Interviewer: The target is a bacterial ribosomal subunit interface protein: MQIIVSGSRLVEFPEIEAYAREKVSKLSKYSSKIENIRVRLISEKSHRNEQHNSFCEIALDLPGKNLEVKDSENSMDKAIDKAVERMKRALVKYKEKSVSKKHKEGTFARKKT

The starting minibinder is: MSEEQRELVEKAMEELKGMSPKERTEEIARLHALYKDEPEKRKVLKEILRRFKKEYPEEFENFDASVFGGQISPKLVKRIKREMEEIIKEQ

Folding the sequences together gives this model.
Amino acid sequence: MQIIVSGSRLVEFPEIEAYAREKVSKLSKYSSKIENIRVRLISEKSHRNEQHNSFCEIALDLPGKNLEVKDSENSMDKAIDKAVERMKRALVKYKEKSVSKKHKEGTFARKKT
Amino acid sequence: MSEEQRELVEKAMEELKGMSPKERTEEIARLHALYKDEPEKRKVLKEILRRFKKEYPEEFENFDASVFGGQISPKLVKRIKREMEEIIKEQ
Repeated sequence: MQIIVSGSRLVEFPEIEAYAREKVSKLSKYSSKIENIRVRLISEKSHRNEQHNSFCEIALDLPGKNLEVKDSENSMDKAIDKAVERMKRALVKYKEKSVSKKHKEGTFARKKT
Repeated sequence: MSEEQRELVEKAMEELKGMSPKERTEEIARLHALYKDEPEKRKVLKEILRRFKKEYPEEFENFDASVFGGQISPKLVKRIKREMEEIIKEQ
């Protein structure tokens, strides 16, 4: 499982990258099939409102499927937490759908992979 | 510590001396993130943090979310500061 964290300002704030890696690495507890995790961290400059200006996008590469979520908050660590929680929920739904499909494919697949 | 490690510490301390208080706290946070998880670099970090706390005690004490341009919550900042204090106390 490979984790890639990107963002235009990560060189300036390595503590945010370290936090992102820590939090998304725990998604492996919800699926052993995750091949890659891509995290994109976006901070907007605008102060026009006090709304959320820190964004976290998480993309998971799974066999035959990609899952993507995006969330925002008023700090980057909070945006990461929220996106990770949203991805946990998406993984639960994917696993439920995958279990149903696996039942239909079990005899056909013959334990190939 | 190796001679290479001592040179890294001295270089870092010389660079910190030429920085503003805000720049120093930003650099200390950067070094913590980069060095804390590699055993050889963690030794360098420990000495840098020990000397920083000794030479700039008010900057260490006043370490807060502004160091990260408001990008990090106060709760995570408190955790980072606690981690730094733990590193200083290590054998």

Designer: All structures and binding outcomes here are computed predictions, not laboratory measurements.

Interviewer: The first mutant is I72M, in a binder loop where isoleucine rests against target I16. What happens?

Designer: It ranks higher and becomes the template, the design that further substitutions build on. Methionine keeps I16 and adds target E15, which binder F68 releases. Its flexibility probably extends its reach.

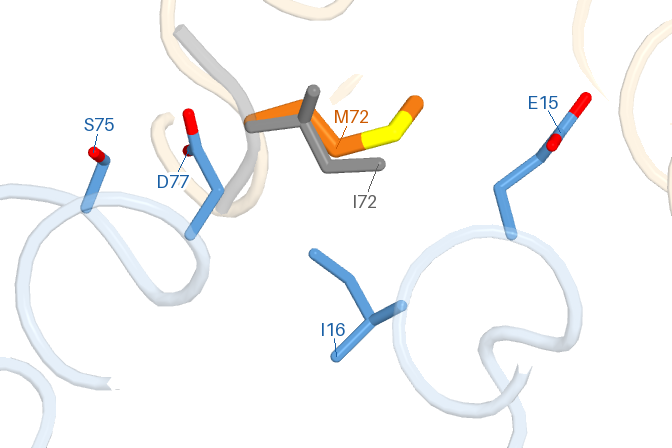
I72M beside target E15, I16, S75 and D77, with the old side chain gray, the new orange and the target blue. In every panel, a dashed line is a polar contact in that particular model; only those that persist from model to model count as bonds in the text.

Interviewer: And L34G with L76F? L34, in helix 2, grazes target P14; L76, in helix 5, meets target Y19 and D77.

Designer: The pair ranks far below the template. G34 has no stable contact, F76 adds target E15, and the loop's contacts rearrange. Glycine may loosen its helix, or phenylalanine may crowd the loop.

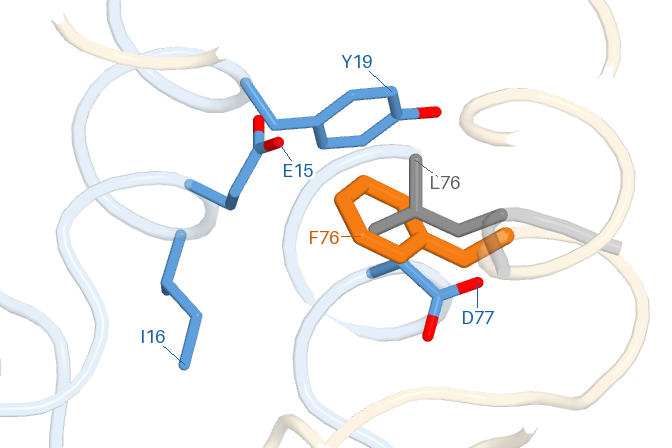
L76F among target E15, I16, Y19 and D77.

Interviewer: What about R79E, where the helix 5 arginine forms a salt bridge with target E22?

Designer: It is predicted to be severely damaging. No reliable bound arrangement emerges, plausibly because two negative charges now face each other.

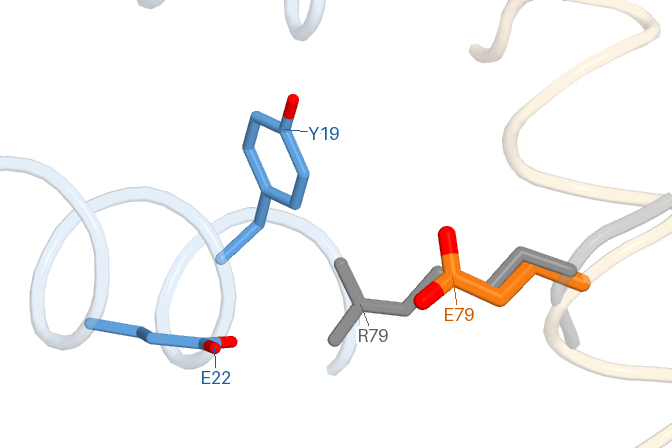
R79E near target Y19 and E22.

Interviewer: S73Q changes a loop serine that touches target K78 and hydrogen-bonds to target D77 through both backbone and side chain.

Designer: That is predicted to impair binding greatly. Glutamine touches both residues, but only the backbone bond survives. It is probably too long to reproduce serine's geometry.

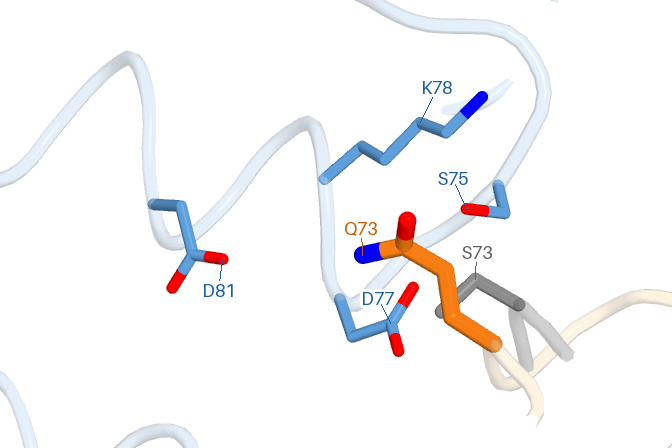
S73Q with target S75, D77, K78 and D81.

Interviewer: How about Q71F with L76M? Loop residue Q71 touches target F13, hydrogen-bonds to S43 and pairs backbones with target M76. Binder L76 lies against target Y19 and D77.

Designer: This mutant ranks much lower. F71 loses the S43 bond while adding packing with target R9, I16 and M76; the binder's new methionine adds target E15 and I16. More contact need not mean better fit, though neither substitution can be blamed alone.

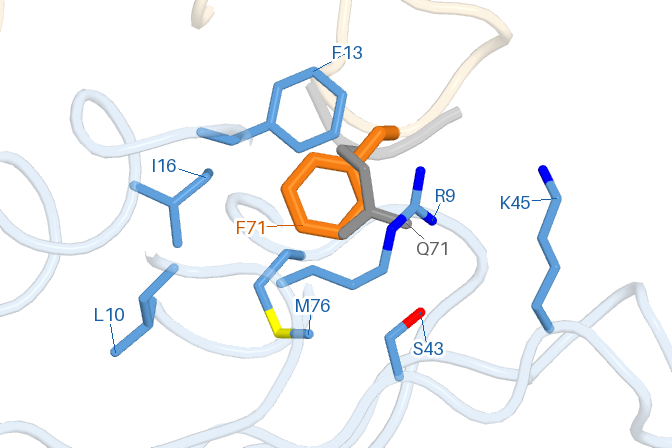
Q71F among target R9, F13, I16, S43 and M76.

Interviewer: And A29N with G70T? A29, in helix 2, brushes target E15, and loop residue G70 skims target N74 and S75.

Designer: Together they are predicted to be deleterious. N29 settles against E15, T70 makes only glancing contacts, and binder S73 loses target K78. The loop may need glycine's flexibility.

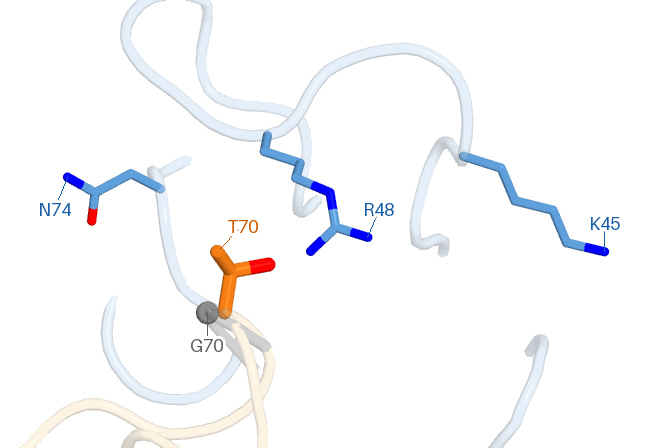
G70T near target K45, R48 and N74.

Interviewer: R30I replaces a helix 2 arginine that leans on target P14.

Designer: It ranks far lower, and the binder cannot be placed with confidence. Perhaps short, branched isoleucine cannot cover the proline as arginine's long chain does.

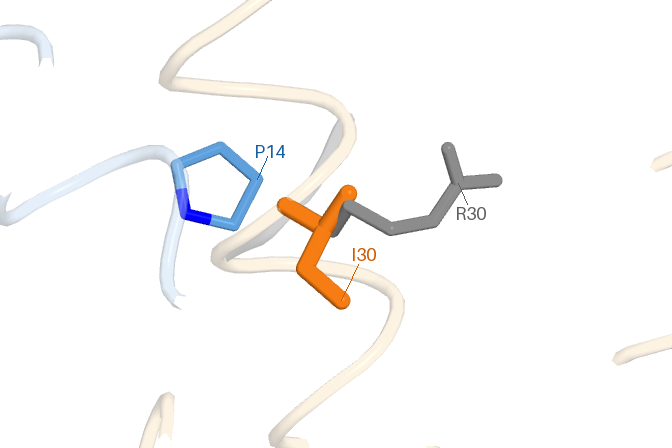
R30I by target P14, with the mutant laid onto the template's pose.

Interviewer: What does A29R do, given alanine's faint contact with target E15?

Designer: It is predicted to impair binding. Arginine forms a salt bridge with E15 and a hydrogen bond to target E12's backbone, but binder H32 loses E15 and binder R30 loses target P14. The new interactions seem to displace more useful ones.

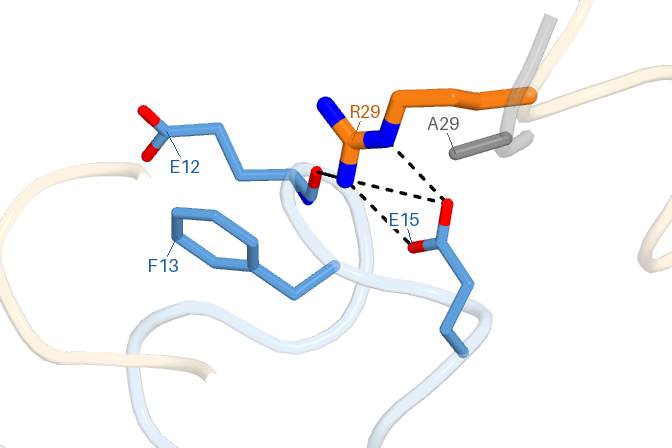
A29R beside target E12, F13 and E15.

Interviewer: Take L34V with G70I. The leucine grazes target P14, the glycine target N74 and S75.

Designer: They rank lower. Valine loses that touch, and isoleucine gains nothing. As with threonine, a branched residue at 70 may strain the loop, but neither appears alone.

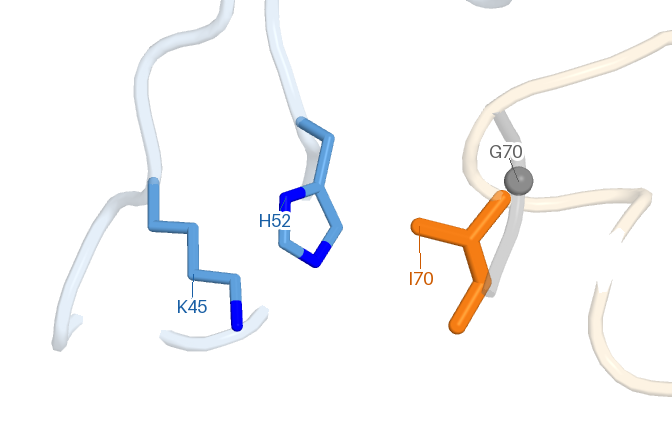
G70I near target K45 and H52.

Interviewer: And A33L with R79K? A33, in helix 2, sits against target P14 and E15, while R79 pairs with target E22.

Designer: The combination is predicted to be highly deleterious. The binder shifts: L33 moves to target A18 and Y19, K79 holds no salt bridge, and binder E26 approaches the like-charged target E15. Leucine may be too bulky, lysine too short, or both.

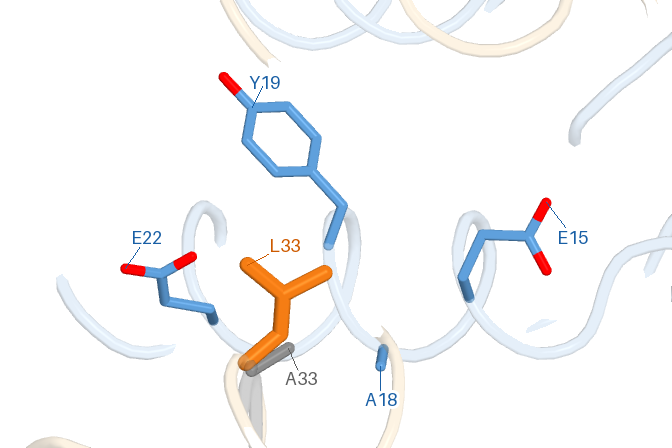
A33L with target E15, A18, Y19 and E22, the old binder laid onto the new pose.

Interviewer: M72Y changes the loop methionine lying against target E15 and I16.

Designer: Tyrosine ranks much lower, although it keeps both and adds target F13. The contacts don't explain this; possibly a rigid ring fits less well than an aliphatic chain.

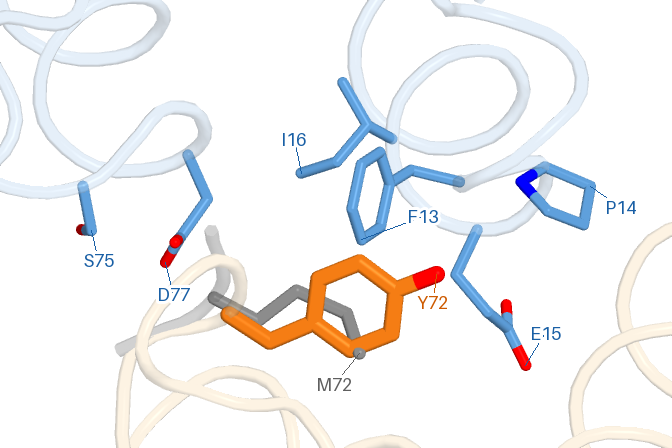
M72Y among target F13, P14, E15 and I16.

Interviewer: What of E15K with Q71M? The binder's own E15, in helix 1, has no lasting target contact. Q71 engages target F13, S43 and the M76 backbone.

Designer: The pair is predicted to be advantageous, and both join I72M in the template. M71 keeps F13 and the backbone bond, trading the S43 hydrogen bond for packing against S43 and M76. A flexible, nonpolar chain plausibly suits this largely hydrophobic patch. Binder K15 stays off the interface but could still contribute.

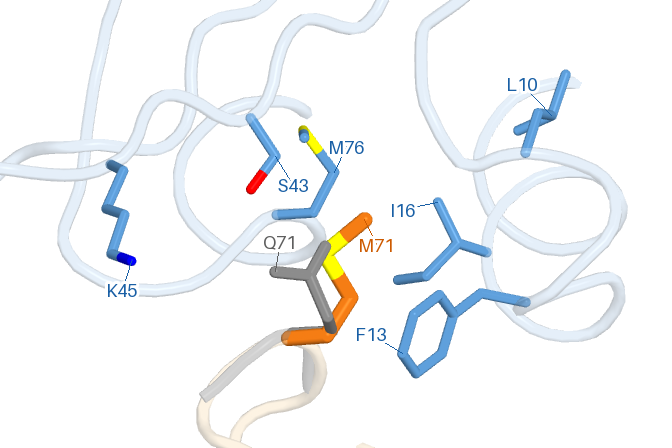
Q71M among target F13, I16, S43 and M76.

Interviewer: L76K replaces the leucine against target Y19 and D77.

Designer: It ranks far below the new template, with no dependable pose. Despite the nearby aspartate, burying a charge against the tyrosine ring is probably costly.

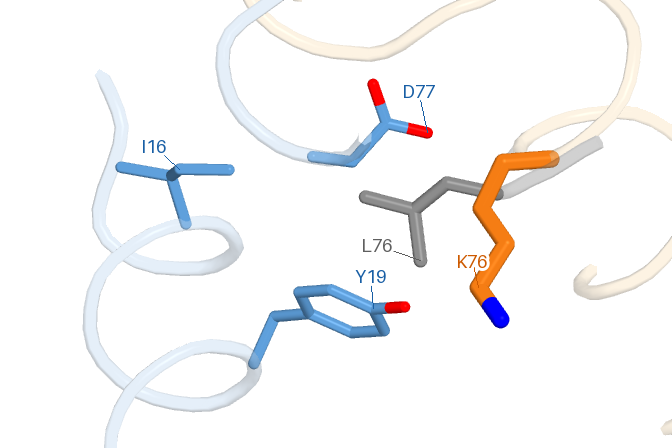
L76K beside target I16, Y19 and D77.

Interviewer: And E26Q with V44A, in helices 2 and 3? Neither original residue consistently touches the target.

Designer: They are predicted to be damaging. Q26 brushes target E15, which binder H32 no longer holds, and A44 stays out of contact. Losing the histidine's hydrogen bond may matter, as might altered packing within the binder.

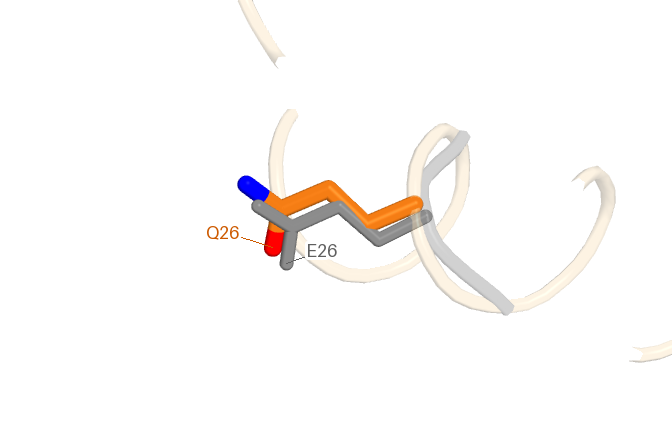
E26Q, with no target residue close enough to draw.

Interviewer: How does S73Y fare, replacing the serine that hydrogen-bonds to target D77?

Designer: It ranks far lower and yields no trustworthy placement. Together with S73Q, this suggests the site needs a small hydrogen-bonding side chain.

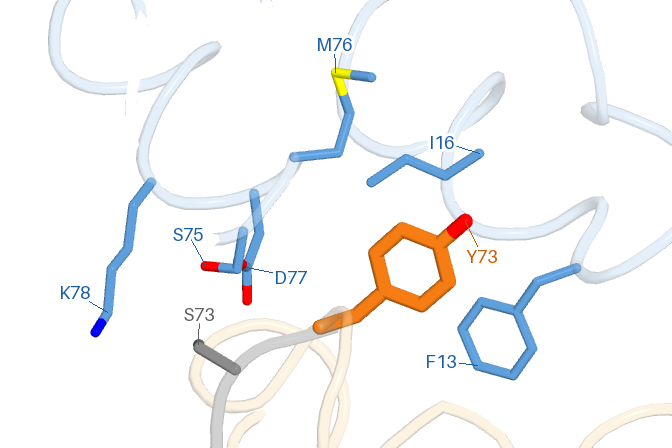
S73Y near target S75, M76, D77 and K78.

Interviewer: And A29G with M71A? A29 skims target E15, while M71 lies against target F13, S43 and M76.

Designer: They are predicted to impair binding sharply. A71 retains F13 and the backbone bond but loses the other packing, and binder H32 no longer nestles against target E15. Alanine probably underfills the patch, and glycine may destabilize helix 2.

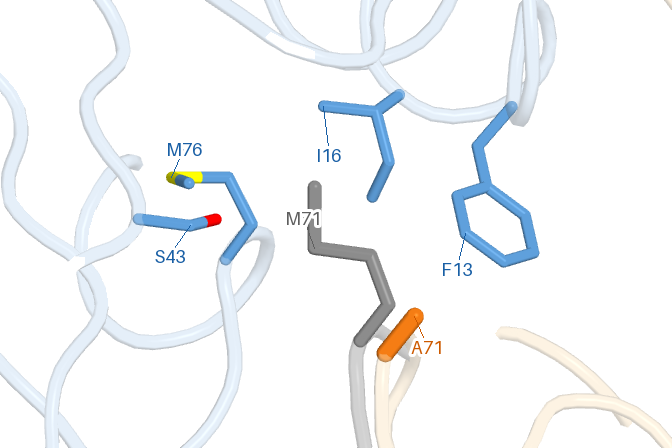
M71A with target F13, I16, S43 and M76.

Interviewer: Which design ranks highest overall?

Designer: The one carrying E15K, Q71M and I72M, which ranks far above the start and has a confidently predicted interface: MSEEQRELVEKAMEKLKGMSPKERTEEIARLHALYKDEPEKRKVLKEILRRFKKEYPEEFENFDASVFGGMMSPKLVKRIKREMEEIIKEQ

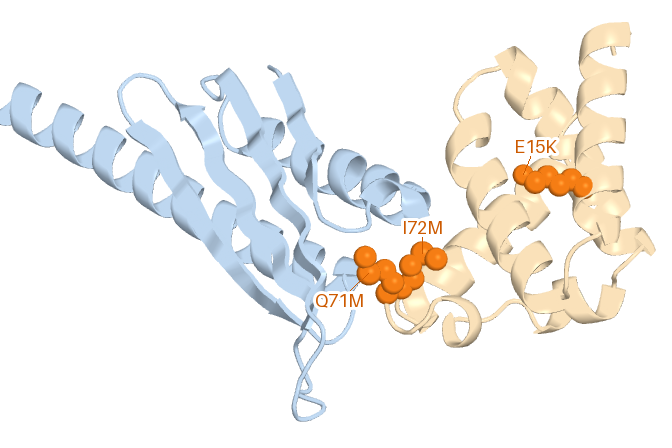
The final complex, target pale blue and binder pale orange, with side chains that differ from the start as orange spheres.

Interviewer: What does this target want from a binder?

Designer: The predictions favor flexible, nonpolar loop residues: methionine at 71 against target F13, S43 and M76, with its backbone bond intact, and methionine at 72 against target E15 and I16. Only the gain at 72 is isolated. They also favor serine at 73 bonding to target D77, leucine at 76 against target Y19, and arginine at 79 pairing with target E22.

In helix 2, they favor long R30, hydrogen-bonding H32 and small A33 around target P14 and E15. Binder F68 and I80, never varied, add nonpolar packing on target F13 and E15 respectively.

They disfavor bulk at 73, tyrosine at 72, isoleucine at 30, lysine at 76 and negative charge at 79. Less certainly, they argue against branching at 70 and against new contacts that pull binder H32 off target E15.